Biochemist: Our target is a SnoaL-like domain-containing protein from Actinomycetes, and the binder is a small helical protein of 80 residues. The target's site is mostly greasy: strand residues such as V46, I49, V65, F67 and V69 lie near the aromatic rings of Y40 and Y98. But polar and charged groups, including D45, Q52, E94 and D100, are scattered among them. What does that ask of a binder?

Structural biologist: Two things at once. Greasy side chains should cover the greasy surface, and polar groups need partners or access to water, because burying an unpaired charge is costly. One caution: every structure and outcome we discuss is computed, and nothing here has been measured at the bench.

Biochemist: Here are the starting sequences.
Target: MVGFAGLWSRDGIIEFPFATANYPQRVEGRDAIENYLCDYPDLADVQTINDQTVHNTTDPDVVVVEFEVAGVVVRTGRPYQMRYIAVVTARDSEITRYRDYWSPQAAAEAFGGLEEFSAALISGESNA
Starting binder: GSSKEFDKDFKRLKKLVKNLGPEQQAAFVNYVKFLRPEDIIEFVQEVLKEYDKKDFKNEEEKAKALIKIIKKVVKKLLKQ

Predicted complex (target, then binder):
Amino acid sequence: MVGFAGLWSRDGIIEFPFATANYPQRVEGRDAIENYLCDYPDLADVQTINDQTVHNTTDPDVVVVEFEVAGVVVRTGRPYQMRYIAVVTARDSEITRYRDYWSPQAAAEAFGGLEEFSAALISGESNA
Amino acid sequence: GSSKEFDKDFKRLKKLVKNLGPEQQAAFVNYVKFLRPEDIIEFVQEVLKEYDKKDFKNEEEKAKALIKIIKKVVKKLLKQ
């Protein structure tokens, strides 16, 4: 299977700036990003993506994206609805940094608690 | 589908996306990062099929159409 992690640069990263200390803080490198993206459906079954709005910044390489995601948490069957802000840096036609801002409180409510949310991320097999 | 035919289609779509500006690349990533792995073949094939049905005046119209098609196909696939 071939995913779209090839849109990231070789040393590209995904970061989770609002994650608490008990959660992964980042995913470093194209190979780790591919694993993260391939494993995400085992955590949350996303059914809708709404309200994507892209904002330019004074840096032509940096954009801010707002969007909403809804679906179901796979392990618990609980409703999953979150709003995101992503700060995306792209250089030389590749993504170098994707900062994934989400509410830890909203994630905890969807997964049944912060400890359960952390455990779900670890059990995703690509959380190394 | 044939793995050689799919590899050609996948490379073509990636090239189209890499020719987009940062705004459209970011939008693309956010639409596709939630796709299930089993849906990737259908996603690529349907996007290119719909894209190839249209004639465009310029590169800006091509980019806008591509993102609109991607949005539509992803929404379909996520709904099952």
């Amino acid at each position: 299977m071939v995913g779209f992690a090839g849109l990231w640069s070789r040393d590209g990263i995904i970061e989770f700036p609002f994650a608490t200390a008990n959660y992964p803080q980042r995913v470093e490198g194209r190979d780790a990003i591919e694993n993260y993206l391939c494993d995400y459906p085992d955590l949350a079954d996303v059914q809708t993506i709404n309200d994507q709005t892209v904002h330019n910044t004074t840096d032509p390489d940096v954009v801010v994206v707002e969007f909403e995601v809804a679906g179901v948490v796979v392990r618990t069957g609980r409703p999953y609805q979150m709003r995101y802000i992503a700060v995306v840096t792209a250089r030389d036609s590749e993504i170098t940094r994707y900062r994934d801002y989400w509410s830890p409180q909203a994630a905890a409510e969807a997964f049944g608690g912060l400890e359960e949310f952390s455990a779900a991320l670890i059990s995703g097999e690509s959380n190394a | 589908g044939s793995s050689k035919e799919f590899d050609k289609d996948f490379k073509r779509l990636k090239k189209l996306v890499k020719n987009l500006g940062p705004e459209q690349q970011a939008a693309f990533v956010n639409y596709v990062k939630f796709l299930r792995p089993e849906d990737i073949i259908e996603f690529v094939q349907e996007v290119l099929k719909e894209y190839d049905k249209k004639d465009f005046k310029n590169e800006e119209e091509k980019a806008k159409a591509l993102i609109k098609i991607i949005k539509k196909v992803v929404k379909k696939l996520l709904k099952q």

Biochemist: The first round joins two mutations, F34I+P37G. F34, on the binder's helix 2, packs on the target's Y40, V46, I49, F67 and V69. P37, at the start of helix 3, lightly touches C38 and P41. Following F34I+P37G, how does the binder compare with the starting design?

Structural biologist: It is predicted to bind far worse, so the starting design remains the incumbent. The model can't place either new side chain reliably, so the old contacts have no dependable replacement. Isoleucine is greasy but lacks a ring, and glycine makes a chain more flexible. Either could contribute, and the round can't separate them.

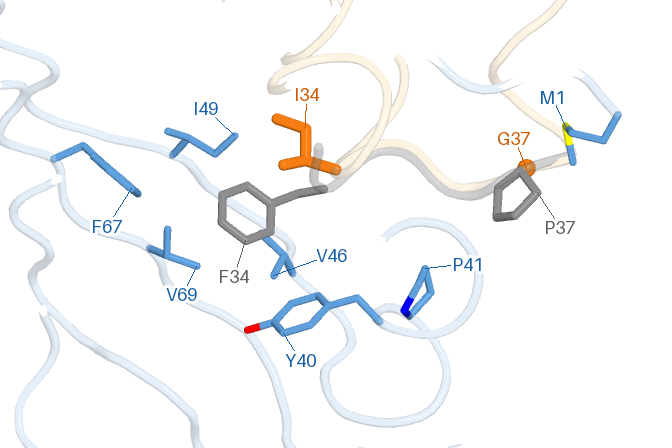
F34I+P37G laid onto the earlier design's pose, near target residues Y40, V46, I49, F67 and V69, with old side chains gray, new ones orange and the target's blue. In every panel, a dashed line is a polar contact in that particular model; a bond that most other predictions lack is treated as absent in the text.

Biochemist: Next, N30I+I40A. N30, on helix 2, hydrogen-bonds to the target's Q52 and Y98 and packs on F67 and Y98. I40, on helix 3, packs on M1 and F4. Does the pair leave binding unchanged?

Structural biologist: No, predicted binding goes up, and this design becomes the incumbent. I30 gives up both hydrogen bonds but packs on V65, F67 and Y98. A40 keeps F4 and loses M1. A greasy side chain probably suits the surroundings of position 30, though the gain belongs to the pair.

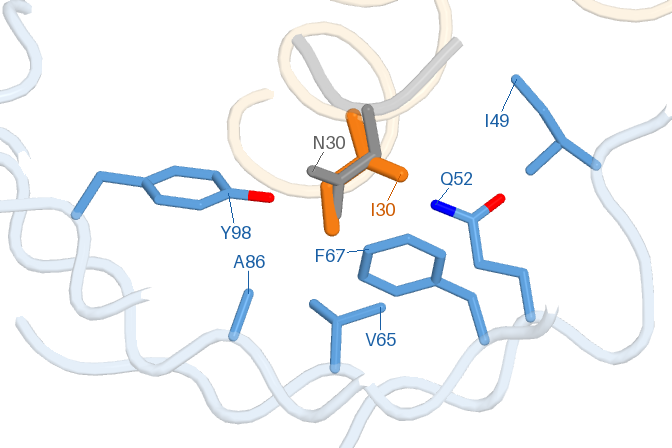
N30I beside target residues Q52, V65, F67 and Y98.

Biochemist: L78 sits on helix 4, against the target's V46, Q47 and I49. How would you describe the impact of L78K on binding?

Structural biologist: Strongly negative, most likely, and the incumbent stands. K78 hydrogen-bonds to the backbone of V46 and still packs on that residue, but contact with Q47 and I49 is gone. The likely reason is that a charged lysine is a poor substitute for leucine on a greasy patch.

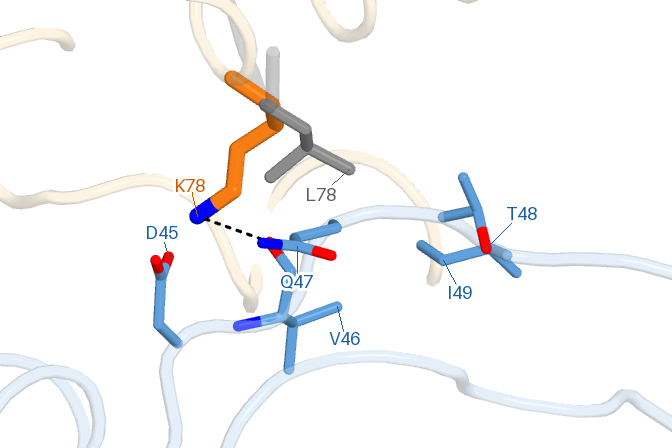
L78K beside target residues V46, Q47 and I49.

Biochemist: Now V32F, on helix 2, where the valine packs on the target's F4. Does the variant hold on to the target more tightly?

Structural biologist: Seemingly not; its predicted grip loosens badly, and V32 stays. F32 itself touches more, packing on both F4 and L7. Yet the binder's F10 and F43 lose their packing on F4. Perhaps the larger ring crowds its neighbors, so one residue's gain is the interface's loss.

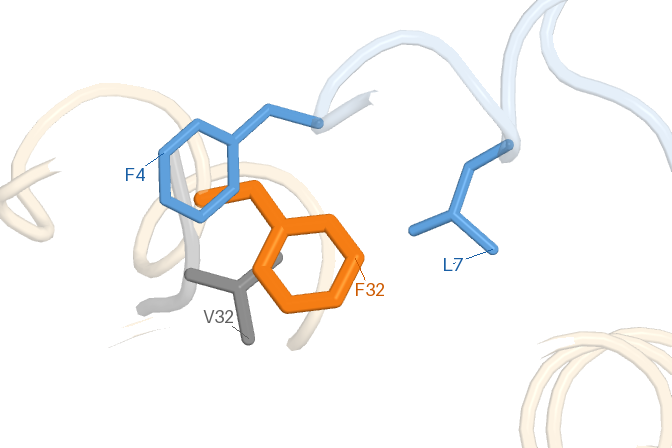
V32F beside target residues F4 and L7.

Biochemist: Next comes K14R+F28W. K14, on helix 1, hydrogen-bonds to the backbone of the target's G6 and packs on L7. F28, on helix 2, also packs on L7. Would you class the effect as increased, decreased or unchanged?

Structural biologist: Unchanged, as far as the model can tell, so the incumbent is kept. R14 trades its G6 and L7 contacts for a salt bridge with E94, while W28 still packs on L7. Arginine keeps lysine's positive charge, and tryptophan keeps an aromatic ring, which may be why little changes overall.

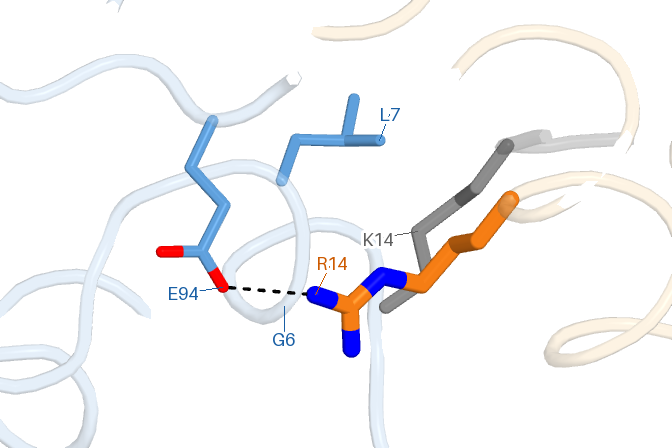
K14R beside target residues G6, L7 and E94.

Biochemist: A triple follows: K14G+K33F+F34L. In the incumbent, K14 holds G6 and L7, K33 packs on the target's Y98, and F34 fills its pocket between Y40, V46, I49, F67 and V69. Following these mutations, how does the binder compare?

Structural biologist: It is expected to bind far worse, and the incumbent stays put. None of the three new side chains settles into a dependable position. Glycine has no side chain with which to replace lysine's contacts, and leucine has no ring to replace F34's. The blame can't be divided, so this says little about K33F by itself.

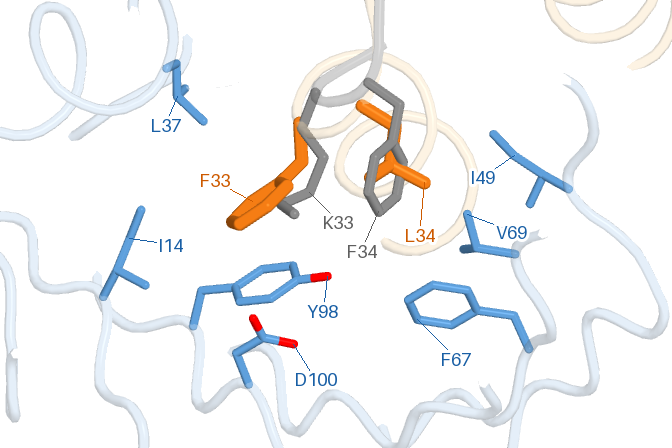
K33F and F34L near target residues L37, I49, F67, V69 and Y98.

Biochemist: Then A27P+V32F+L78M. The backbone of A27, on helix 2, hydrogen-bonds to the target's Q52; V32 and L78 are as before. Does this leave binding unchanged?

Structural biologist: No, predicted binding goes down, and the mutations are dropped. P27 packs on V54, but the backbone bond to Q52 disappears. F32 finds no lasting contact, while M78 keeps L78's contacts and adds T48. Proline tends to disturb the middle of a helix, which may contribute, but the three effects are tangled together.

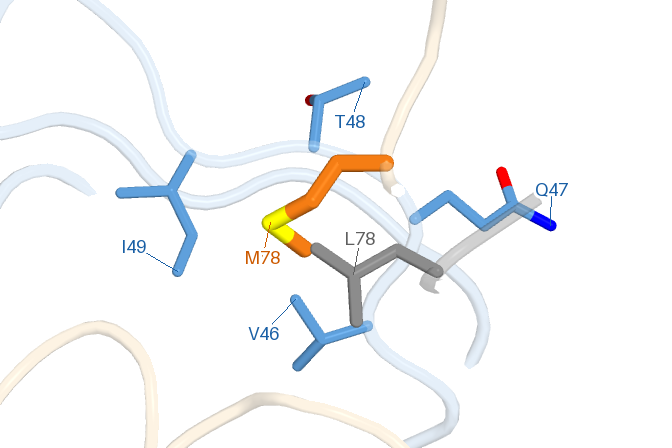
L78M beside target residues V46, Q47, T48 and I49.

Biochemist: L78I is a subtler test, with one greasy side chain replacing another of equal size. What impact would you describe?

Structural biologist: Negative, most likely, so L78 remains. I78 packs on V46, Q47 and T48 but loses I49. Since size and greasiness barely change, the difference probably lies in shape: isoleucine branches closer to the backbone than leucine does.

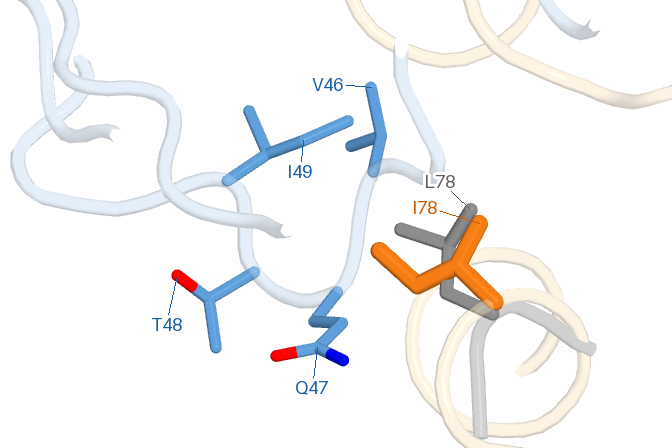
L78I beside target residues V46, Q47, T48 and I49.

Biochemist: F34K+A40T puts a lysine in the F34 pocket and a threonine on helix 3, where A40 packs on the target's F4. Does this variant hold on more tightly?

Structural biologist: Seemingly not; its grip is predicted to weaken greatly, and the incumbent survives. Neither new side chain has a trustworthy placement. A positive charge is a poor match for the greasy walls around position 34, which is a plausible cause, though A40T may add to the damage.

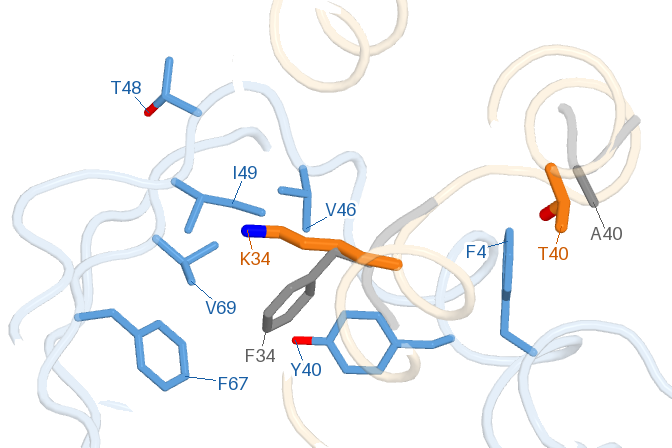
F34K+A40T laid onto the earlier design's pose, near target residues F4, Y40, V46, I49, F67 and V69.

Biochemist: The next round is D7E+K33F+K71E. D7, on helix 1, has no lasting contact. K33 packs on Y98, and K71, on helix 4, only grazes Q52. Increased, decreased or unchanged?

Structural biologist: Increased, according to the model, and all three mutations carry forward. F33 now packs on W8, I14, Y36, L37 and Y98, a much broader greasy surface than K33 covered. E7 merely grazes M1, and E71 has no steady contact. F33 is the likeliest contributor, but no variant tests it alone.

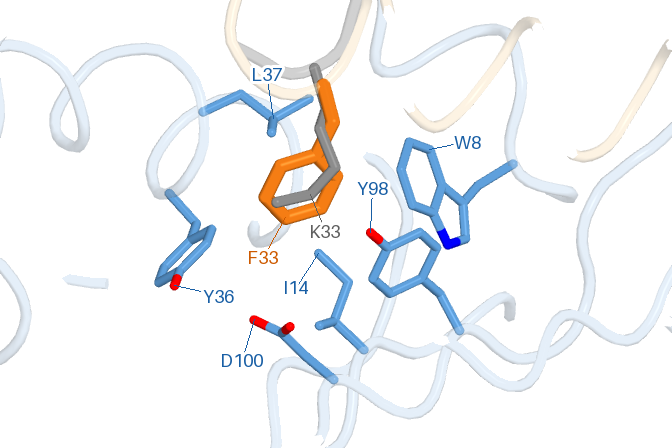
K33F beside target residues W8, I14, Y36, L37 and Y98.

Biochemist: Back to position 27, this time with A27E alone. The alanine only brushes the target's Q52 and V54. How does the mutant compare with the new incumbent?

Structural biologist: It is predicted to bind better, and E27 joins the incumbent. The glutamate packs on V54, and nearby Y31 gains a hydrogen bond to Q52. The longer side chain probably reaches V54 more fully than alanine's methyl group can.

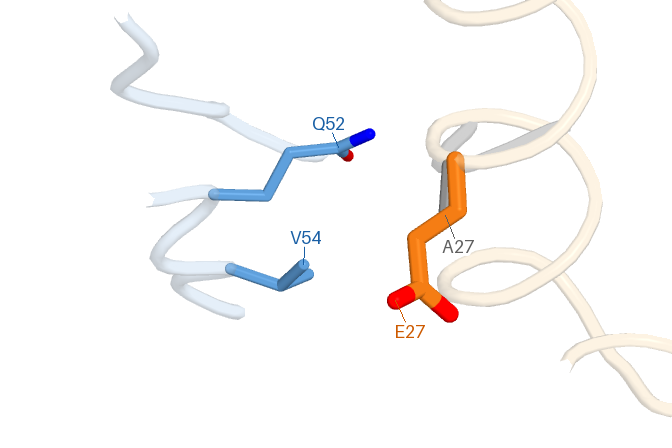
A27E beside target residues Q52 and V54.

Biochemist: L78K returns, now in this improved background. L78 still packs on V46, Q47 and I49. Does the mutation leave binding unchanged this time?

Structural biologist: No, binding again goes down sharply in the prediction, and L78 stays. K78 makes the same hydrogen bond to V46's backbone and still loses Q47 and I49. Two polar contacts elsewhere also vanish: Y31 with Q52, and R36 with D45. Lysine's charge remains the simplest explanation.

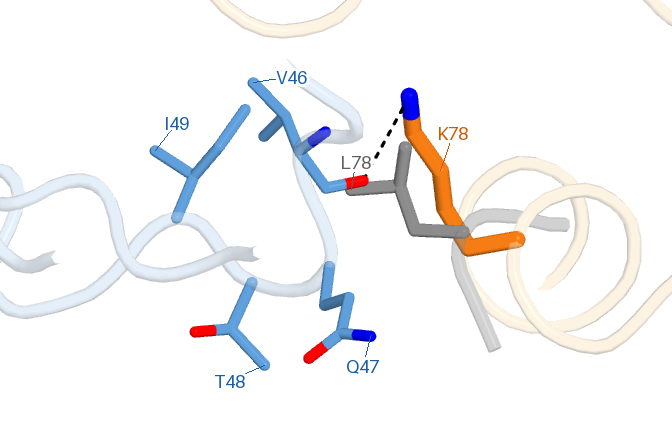
L78K in the later background, beside target residues V46, Q47 and I49.

Biochemist: Q25I is next. Q25 is near the start of helix 2, skimming the target's A90, S93 and E94. What is the likely impact?

Structural biologist: Positive, most likely, and I25 enters the incumbent. It packs on A90, S93 and I95, and K18's backbone gains a hydrogen bond to S93. There are costs: K14 loses L7 and sits near the like-charged R30. Even so, a greasy side chain appears to suit A90 and I95 better than glutamine does.

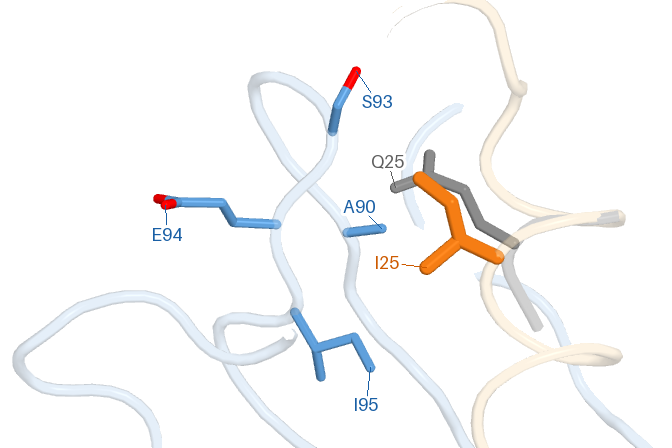
Q25I beside target residues A90, S93, E94 and I95.

Biochemist: V74F enlarges a helix 4 residue that has no steady contact with the target. Does the variant grip more tightly?

Structural biologist: Seemingly not; its predicted grip stays similar, so V74 is retained. F74 does reach I49, but L78 loses its own packing there and R36 loses its salt bridge with D45. The new contact may simply be offset by those losses.

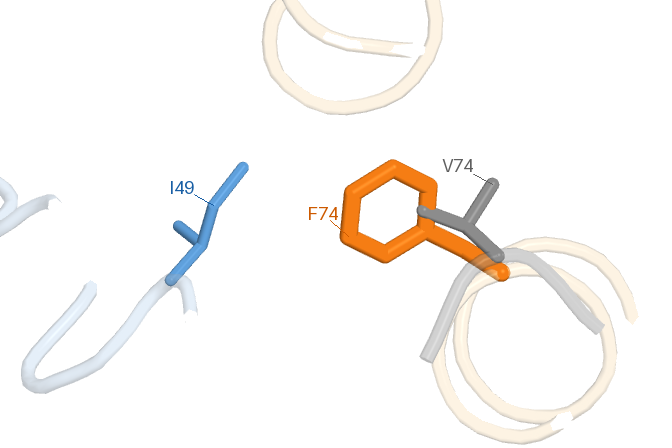
V74F beside target residue I49.

Biochemist: A63L is also on helix 4, at a position with no steady target contact before or after. How would you classify its effect?

Structural biologist: Decreased, by the model's estimate, and A63 stays. Some distant contacts shift, including the loss of E7's hydrogen bond to M1's backbone, but L63 doesn't touch the target. The contacts don't really explain this result.

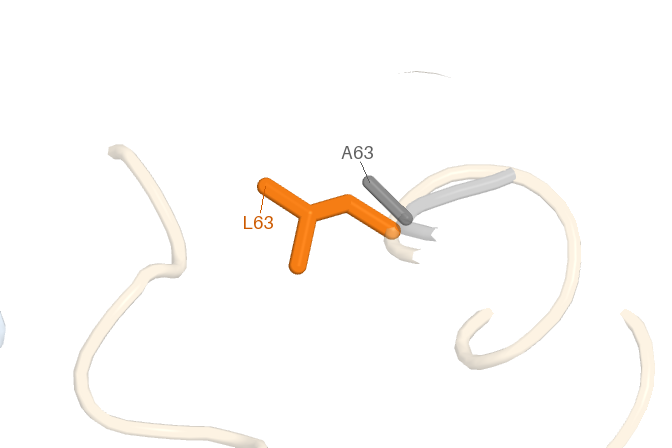
A63L on the binder, with no target residue close enough to be drawn.

Biochemist: F28W+F33W+L78F changes three greasy residues into larger aromatic ones. F28 packs on L7, F33 on W8, I14, Y36, L37 and Y98, and L78 on its usual patch. How does the result compare with the incumbent?

Structural biologist: It is predicted to bind far worse, and none of the three is kept. Strikingly, each new side chain touches the same target residues as its predecessor. I25 loses A90 and E23 loses N56, but that hardly accounts for so large a drop. Extra bulk may strain the fit, though the contacts don't show it, and the culprit is unknown.

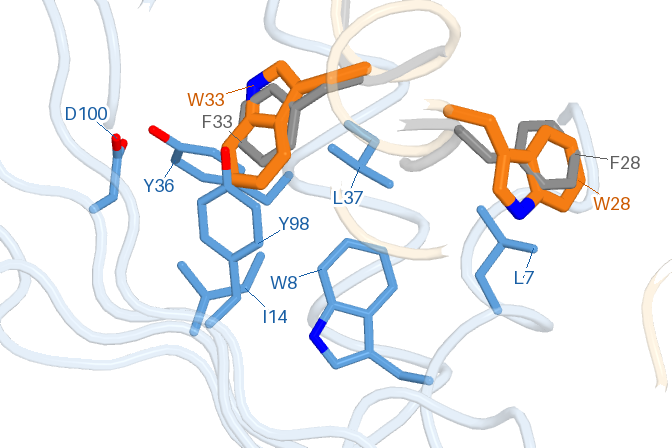
F28W and F33W near target residues L7, W8, I14, Y36, L37 and Y98.

Biochemist: Y31F+F33M+F34E alters three residues along helix 2. Y31 hydrogen-bonds to Q52, while F33 and F34 occupy their greasy sites. Is binding unchanged?

Structural biologist: No, predicted binding goes down, and the incumbent holds. F31 lacks the hydroxyl and loses the bond to Q52. M33 loses I14 and Y36, and E34 loses Y40, F67 and V69. A negative charge in the F34 pocket is a likely problem, but the three can't be ranked.

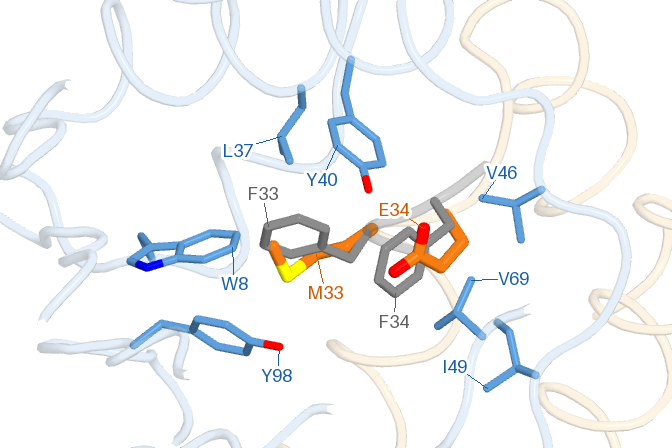
F33M and F34E near target residues W8, L37, Y40, V46, I49, V69 and Y98.

Biochemist: So which design finishes on top?

Structural biologist: The one completed by Q25I. It carries D7E, Q25I, A27E, N30I, K33F, I40A and K71E, and is predicted to bind far better than the starting design.
Final binder: GSSKEFEKDFKRLKKLVKNLGPEQIAEFVIYVFFLRPEDAIEFVQEVLKEYDKKDFKNEEEKAKALIKIIEKVVKKLLKQ

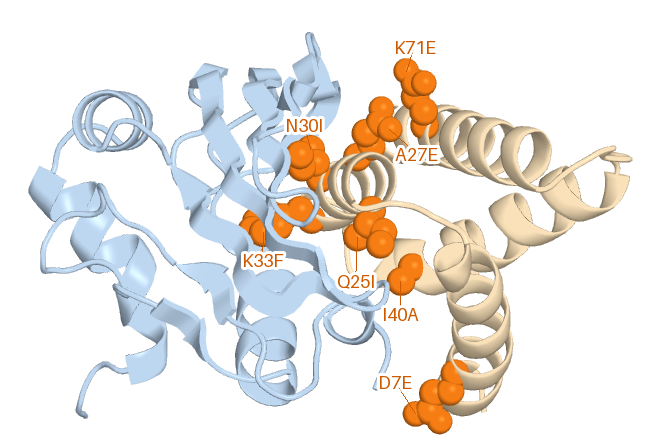
The whole final complex, with the target pale blue, the binder pale orange, and the side chains that differ from the start shown as orange spheres.

Biochemist: What, then, does this target want from a binder?

Structural biologist: Above all, the predictions favor a greasy face on helix 2. Position 34 should keep its phenylalanine: isoleucine, leucine, lysine and glutamate all appear in losing rounds, though always with other mutations. Position 33 also seems to want phenylalanine, against W8, I14, Y36, L37 and Y98. It did sit in one losing triple, and tryptophan and methionine lost only in company. Isoleucine suits position 25, and probably position 30, where it arrived alongside I40A.

Biochemist: And beyond that face?

Structural biologist: Keep leucine at 78. Lysine fails there twice and isoleucine once, each alone; methionine and phenylalanine lose in combinations. Keep valine at 32, because phenylalanine alone is costly despite touching more of the target. Glutamate works at 27, next to V54. At the polar spots, pairings worth preserving include Y31 with Q52, R36 with D45, and K18's backbone with S93.

Biochemist: What should a designer avoid?

Structural biologist: Charges at positions 34 and 78, and the assumption that bigger is better. V74F gains a contact without a predicted benefit, and A63L is predicted to hurt without touching the target at all. A new side chain has to fit its neighbors as well as the surface it faces.